# Designing a nanobody against ribosomal protein uS15

The target is small ribosomal subunit protein uS15: MYLDQKEKEDIFTKHGKGAKDTGSAEGQIALFTYRINHLTGHLKKNRKDYNTERSLVKLVGKRRSLLDYLTKKDVLRYRAIVKELGLRK

The starting nanobody, numbered sequentially along its chain: QVQLQESGGGLVQAGSSLRLACAATGSIFSKLILGWYRQAPGKQRGMVAIILRSGITIYADSVKGRFTISRDNAKNTVYLQMNSLKPEDTATYYCHAAIAGKGFGAPNSPDYWGQGTQVTVSS

The two are predicted to dock like this:
Amino acid sequence: MYLDQKEKEDIFTKHGKGAKDTGSAEGQIALFTYRINHLTGHLKKNRKDYNTERSLVKLVGKRRSLLDYLTKKDVLRYRAIVKELGLRK
Amino acid sequence: QVQLQESGGGLVQAGSSLRLACAATGSIFSKLILGWYRQAPGKQRGMVAIILRSGITIYADSVKGRFTISRDNAKNTVYLQMNSLKPEDTATYYCHAAIAGKGFGAPNSPDYWGQGTQVTVSS
């Protein structure tokens, strides 16, 4: 399975620190980003895997919801996590 | 205390390649989560690449396909191979390390930064 418990711990260690108000929000956005990148790479090799494509769309929507949450709660945290994960827009 | 020392920066022409290295001391290297960040003048520091203890990597959208992060636990060194360099890649590049924390969502884990190495890409 992609992202075991130690890998998730590493993601939260790297991306979740300093997130006082919702200590896992940045970590959760990071988790989705790792999974999105993984599924995107999988789909480049398996272009007709429609089940994975549906899962990717769901993950993108979930990450967008968390990013919208941060934008409303603290725009500086939003800007920081976007730079931390190298996201466009 | 983790100490990080970057090397390999310089002035190159667009289209060239460079390999940055970052040597780490003061902690068990295999327990470090490592990354490269960059900061151009007048810009905020941004992530370039991250490599987890397991070797899983993530890249900024702007460098995906051109840059590769790798780690050599035997040499206590993390590398950034930068291919097809563009003037937009001009920045100070910083090595970053975090010591793996306990549990899901552990805040305030110690993190460490190198002094930076300059990469300048001329057109």

Every structure and binding effect described here is predicted by computer rather than measured.

## Round 1

The first replacement is S to N at position 109, in CDR3, where the serine grazes the target's T13 and K17. The variant is predicted to perform on par with its parent, the starting design, which stays. N109 just brushes T13, so this position probably contributes little.

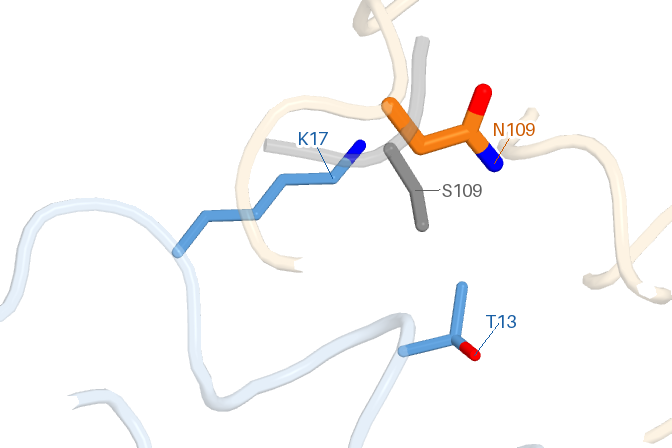
S to N at position 109 near target T13 and K17, with the old side chain gray, the new one orange and target residues blue. Each close-up shows one of several predicted models, with close polar atoms joined by dashes; only those that persist from model to model count as bonds in the text.

## Round 2

Next is L to Y at position 52, in CDR2. The leucine nestles against target E7, D10, I11 and Y34. Predicted binding drops sharply, and the parent stays. The variant has no reliable placement on the target, but tyrosine's bulk and polar tip may suit this spot poorly.

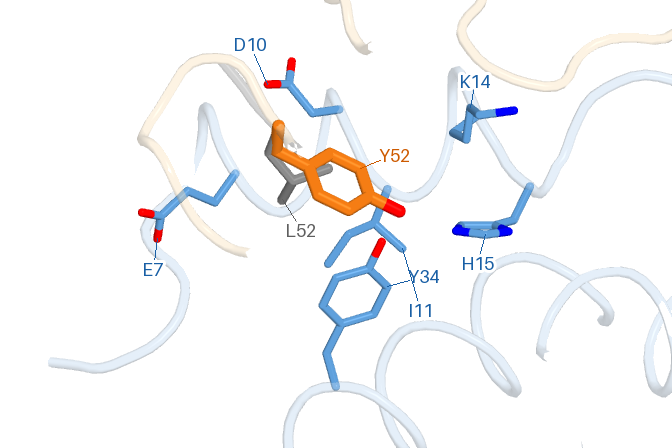
L to Y at position 52, overlaid on the parent's pose, among target E7, D10, I11 and Y34.

## Round 3

This round pairs S to D at position 54 with G to T at position 103. In CDR2, S54 hydrogen-bonds to target E7, while G103 in CDR3 skims target E9. The modelled interaction loses much of its strength, so neither is kept. No convincing complex forms. Aspartate could repel E7, though either replacement may be responsible.

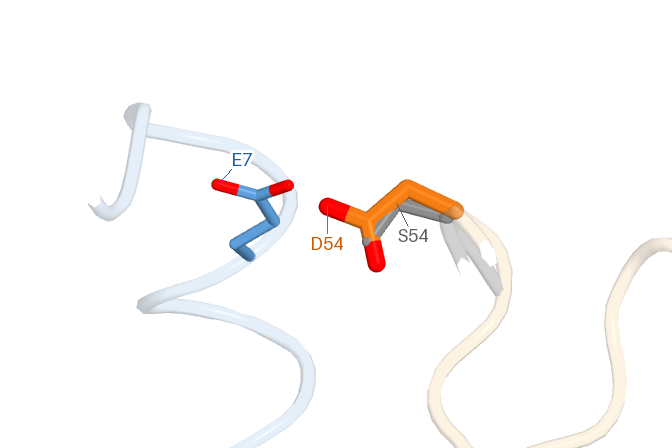
S to D at position 54, overlaid on the parent's pose, beside target E7.

## Round 4

CDR3 gets G to S at position 103 and G to N at position 105. These glycines lightly touch target E9 and F12, respectively. The variant is expected to perform about as well as the parent, which stays. Neither new residue makes lasting contact, suggesting that the loop can carry small polar groups here without using them.

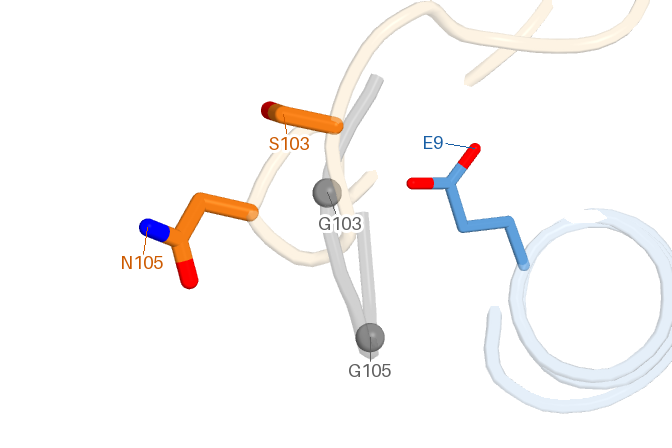
G to S at position 103 and G to N at position 105, with the parent overlaid on the new pose and target E9 drawn.

## Round 5

Here L to Y at position 52 comes with I to L at position 58, also in CDR2. L52 lies against target E7, D10, I11 and Y34, and I58 against target T33 and Y34. Computed binding falls steeply, and both are dropped.

Y52 keeps D10 and I11 and hydrogen-bonds to target H15, but neither new residue holds Y34. The binder's I50 also loses target K14, and its I56 loses target Y2. Tyrosine alone does comparable damage in round 2, making it the likely cause.

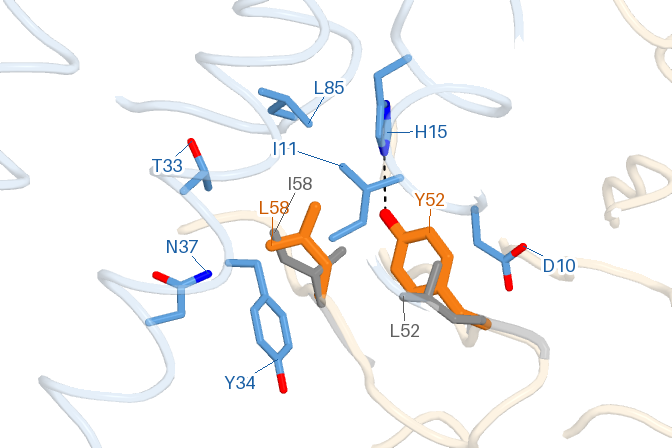
L to Y at position 52 and I to L at position 58, with target D10, I11, H15, T33 and Y34.

## Round 6

The replacement is G to D at position 101, a CDR3 glycine that makes a backbone hydrogen bond with target T13. The predicted interaction is far weaker than the parent's, and the parent remains. The nanobody docks differently, with D101 making no persistent contact. The loop may need glycine's small size or flexibility.

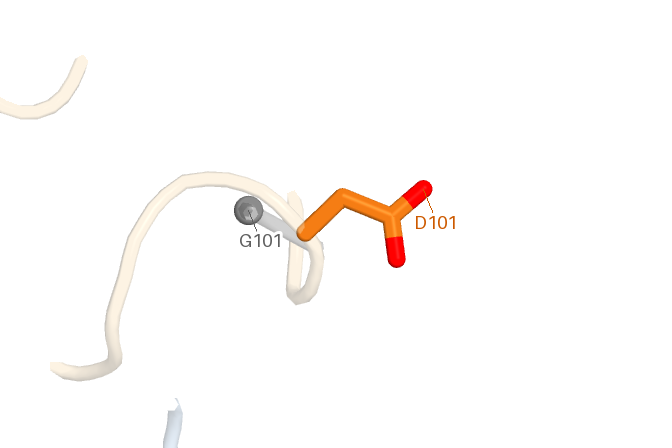
G to D at position 101, with the parent overlaid on the new pose and no target residue near enough to draw.

## Round 7

I to R at position 50 joins G to L at position 101. In CDR2, I50 leans on target K14, while G101 makes its backbone bond with target T13. The variant is predicted to perform far worse and is set aside. Its placement is uncertain. Arginine could repel K14, or leucine could crowd the loop.

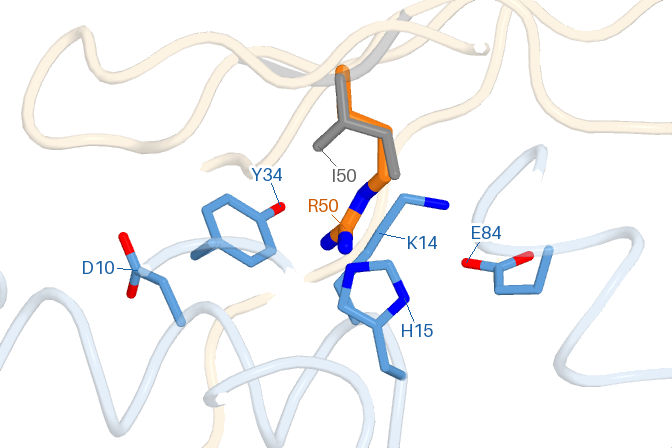
I to R at position 50, overlaid on the parent's pose, near target D10, K14 and E84.

## Round 8

This round tries I to Y at position 99, a CDR3 residue that only grazes target T13. Expected binding goes down a long way, so the parent stays. The nanobody takes another orientation, and Y99 finds no stable partner. Losing such a faint contact hardly explains this; perhaps isoleucine helps shape the loop.

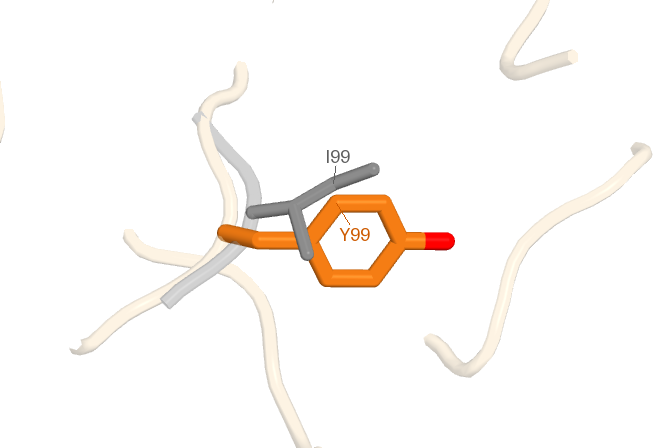
I to Y at position 99, with the parent overlaid on the new pose and no target residue near enough to draw.

## Round 9

The replacements are L to R at position 52 and G to I at position 101. L52 contacts target E7, D10, I11 and Y34, and G101 bonds to target T13. The modelled interaction weakens greatly, and neither is kept. No dependable complex emerges. Both positions receive larger side chains, and either might disrupt the fit.

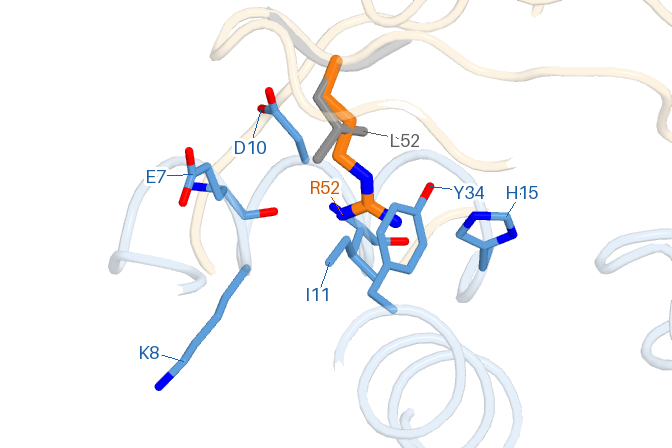
L to R at position 52, overlaid on the parent's pose, among target E7, D10, I11 and Y34.

## Round 10

Next comes R to S at position 53, in CDR2. The arginine rests against target D10, forming a salt bridge and a backbone hydrogen bond. The variant is predicted to perform worse than the parent, which stays. S53 still hydrogen-bonds to D10, but the lost charge pairing and packing probably outweigh that.

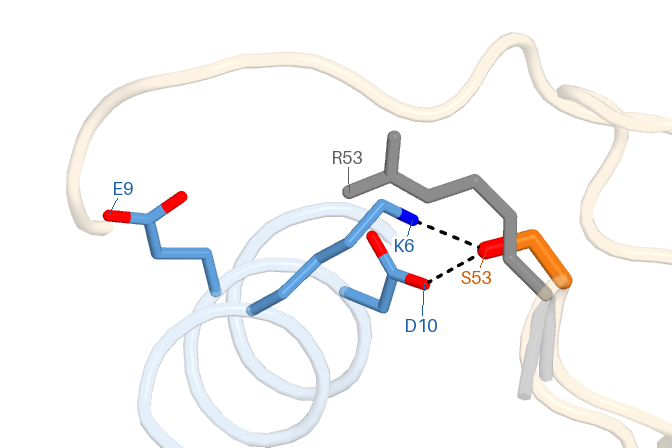
R to S at position 53, with target K6, E9 and D10.

## Round 11

R to S at position 53 now comes with F to L at position 104, in CDR3. R53 pairs with target D10, and F104 lies against target K8 and F12. Computed binding drops heavily, and the parent remains. The variant cannot be placed reliably. Since serine alone costs less, removing the aromatic ring probably adds to the loss.

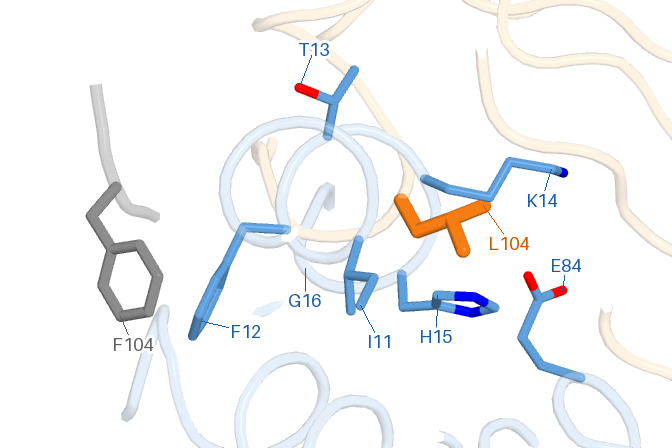
F to L at position 104, overlaid on the parent's pose, with target I11, F12, T13 and K14.

## Round 12

The replacement is H to D at position 96, at the base of CDR3, where histidine rests against target K14. The predicted interaction gains strength, and this variant becomes the parent.

D96 forms a salt bridge with K14, and the binder's D111 now forms one with it too. A negative charge likely suits this lysine better than the mostly neutral histidine does.

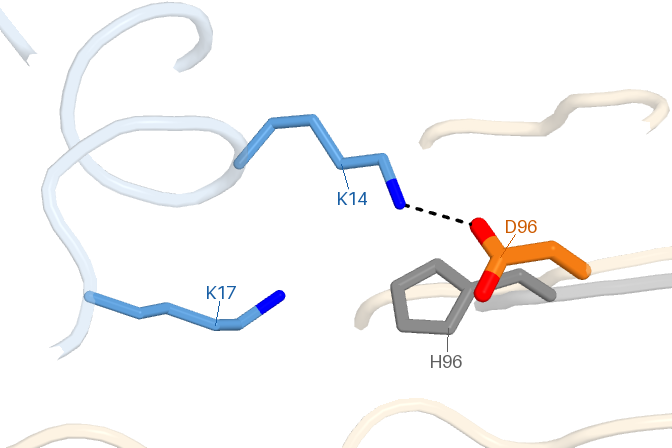
H to D at position 96, with target K14 and K17.

## Round 13

This round combines S to I at position 54 with G to K at position 101. S54 hydrogen-bonds to target E7, and G101 now just brushes target D10. The variant is expected to perform far worse, so the parent stays.

The nanobody shifts, leaving I54 grazing target K6 and E7, and K101 grazing target E9 and T13. Its framework also loses the packing of Y37 against target E84 and the backbone bond from M47 to target K83. Isoleucine cannot supply serine's hydroxyl, though the lysine may matter as much.

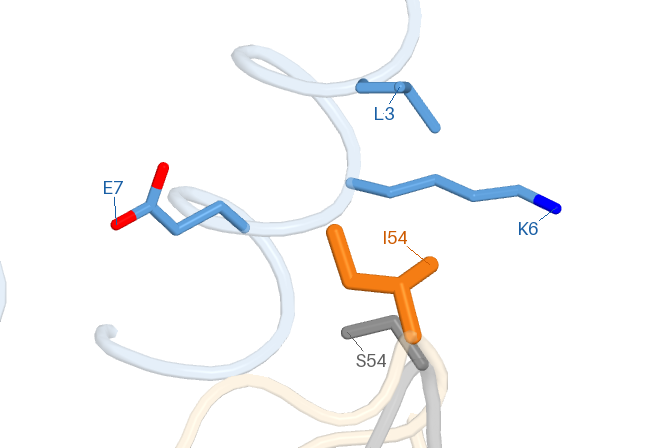
S to I at position 54, with target L3, K6 and E7.

## Round 14

L to Y at position 52 is paired with F to Y at position 104. In this parent, L52 touches target D10, I11 and Y34, and F104 touches target F12. Predicted binding falls a long way, and both are dropped.

Y52 again gives up Y34 and bonds to target H15, while Y104 trades F12 for target E9. The binder's Y59 gains a backbone bond with target N37, but its I56 loses target Y2. As in round 5, new hydrogen bonds seem not to repay the disturbed packing.

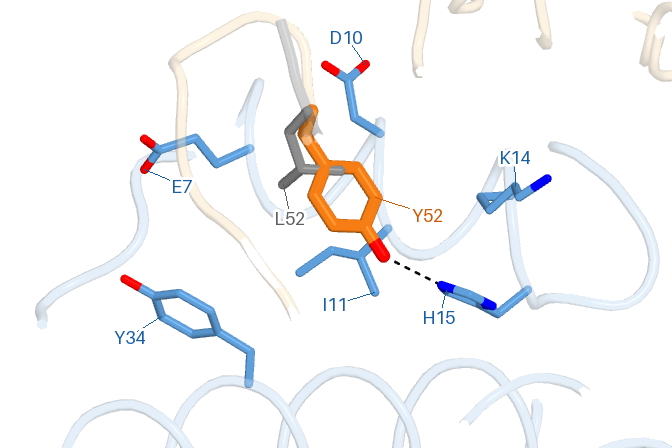
L to Y at position 52, with target D10, I11, K14, H15 and Y34.

## Round 15

The replacements are S to R at position 54 and D to P at position 96. S54 hydrogen-bonds to target E7, and D96 pairs with target K14. The modelled interaction loses much of its strength, and the parent remains. The nanobody docks differently, with R54 skimming target A80 and E84 and P96 making no lasting contact. Losing either polar anchor could explain this.

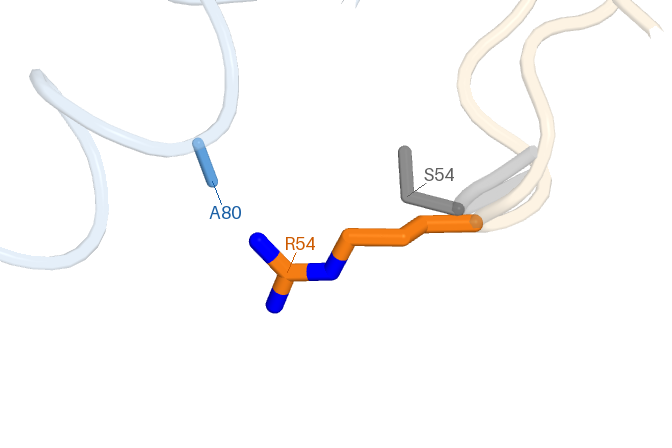
S to R at position 54, with the parent overlaid on the new pose and target A80 drawn.

## Round 16

CDR3 gets A to S at position 100 and N to D at position 108. A100 lightly touches target D10, while N108 has no regular partner. The variant is predicted to perform far worse and is set aside. Yet S100 hydrogen-bonds to D10, the binder's R53 gains a salt bridge with target E9, and D108 stays unengaged. These contacts do not explain the loss.

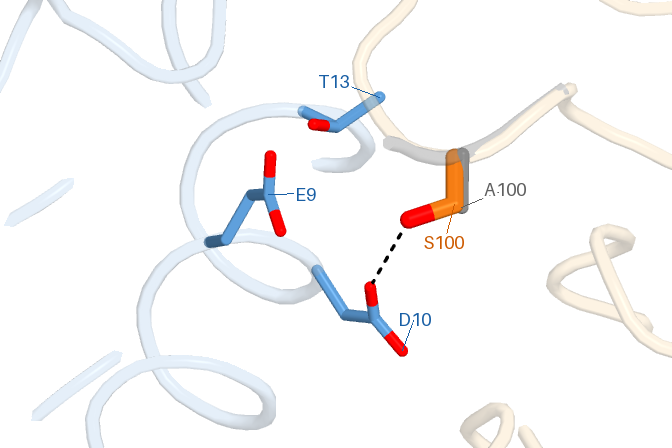
A to S at position 100, with target E9, D10 and T13.

## Round 17

CDR2 gets I to V at position 56 and I to L at position 58. I56 lies against target Y2, E7 and Y34, and I58 against Y34. Computed binding goes up, and the variant becomes the parent, carrying both alongside D96.

V56 keeps the same partners, while L58 holds Y34 and adds target T33. The binder's R53 also comes to rest against target K6, despite their like charges. The reshaped hydrophobic pair probably fits better, though neither replacement can be credited alone.

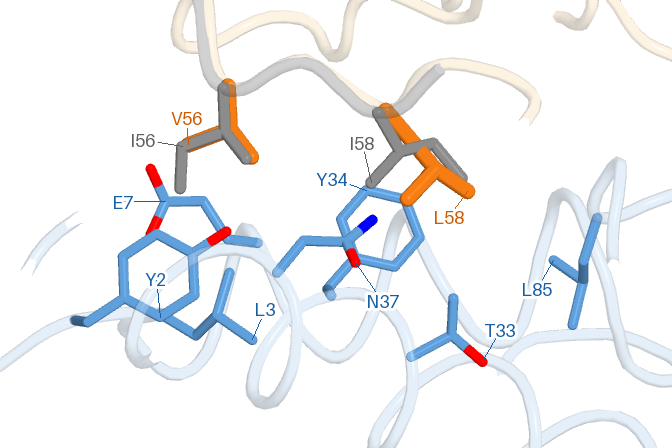
I to V at position 56 and I to L at position 58, with target Y2, E7, T33 and Y34.

## Round 18

This round tries D to S at position 96 with G to L at position 103. D96 pairs with target K14, and G103 now makes a backbone hydrogen bond with target E9. The predicted interaction is much weaker, so the parent stays. No trustworthy complex forms. Serine removes a useful charge and leucine may crowd the loop, but their effects cannot be separated.

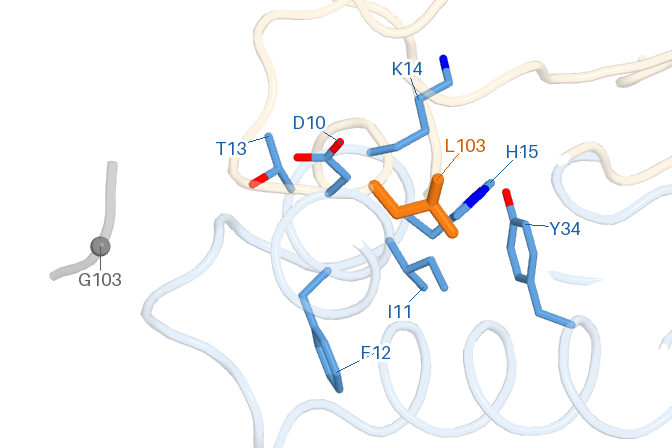
G to L at position 103, overlaid on the parent's pose, with target D10, F12, T13 and K14.

## Round 19

The replacements are L to F at position 52 and F to L at position 104. L52 contacts target E7, D10, I11 and Y34, while F104 now only brushes target K20. The variant is expected to perform worse, and neither is kept.

F52 exchanges E7 for target K14, and L104 makes no stable contact. The binder's V56 moves from target Y2 to L3, and its L58 from target T33 to L85. The larger ring may displace its neighbors, though L104 could also contribute.

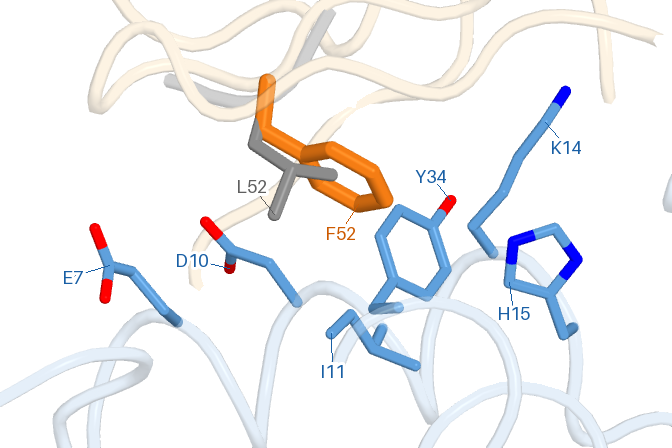
L to F at position 52, with target E7, D10, I11, K14 and Y34.

## What uS15 wants from a binder

The best design comes from round 17 and carries H to D at position 96, I to V at position 56 and I to L at position 58. Its interface is modelled with confidence, and it is predicted to bind far better than the starting nanobody.

Its sequence: QVQLQESGGGLVQAGSSLRLACAATGSIFSKLILGWYRQAPGKQRGMVAIILRSGVTLYADSVKGRFTISRDNAKNTVYLQMNSLKPEDTATYYCDAAIAGKGFGAPNSPDYWGQGTQVTVSS

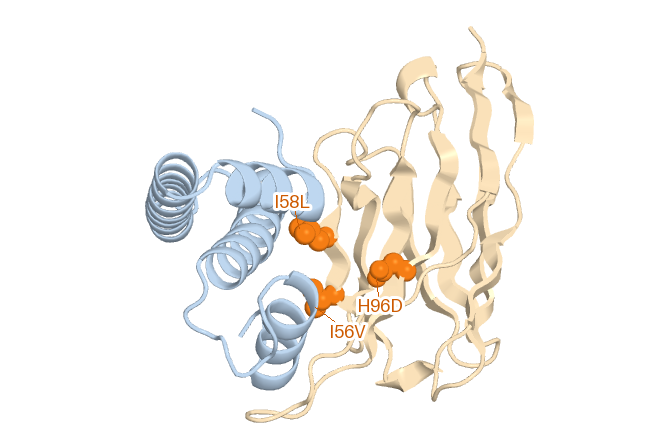
The final complex, with the target pale blue, the nanobody pale orange and the side chains that differ from the start as orange spheres.

The predictions favor complementary charges along the target's first helix. The binder's acidic D96 and D111 meet target K14, its basic R53 meets target D10, and the small hydroxyl-bearing S54 bonds to target E7.

They also favor aliphatic side chains in CDR2: leucine at 52 against target I11 and Y34, valine at 56 against target Y2 and Y34, and leucine at 58 against target T33 and Y34.

Other contacts are never varied, so their preferences remain untested. The binder's I33 touches target D10 and K14, and its Y37 bonds to target K14 and E84. Framework M47 and D61 make backbone bonds with target K83 and G86, and K64 bonds to target N37.

On the binder, the predictions argue against tyrosine at 52 or 99, serine at 53 and aspartate at 101. Other bulky residues at 52, 101 and 103, and replacements at 50, 54 and 104, also fare poorly, though only in combinations. An added hydrogen bond is little reason to expect tighter binding if the surrounding packing is lost.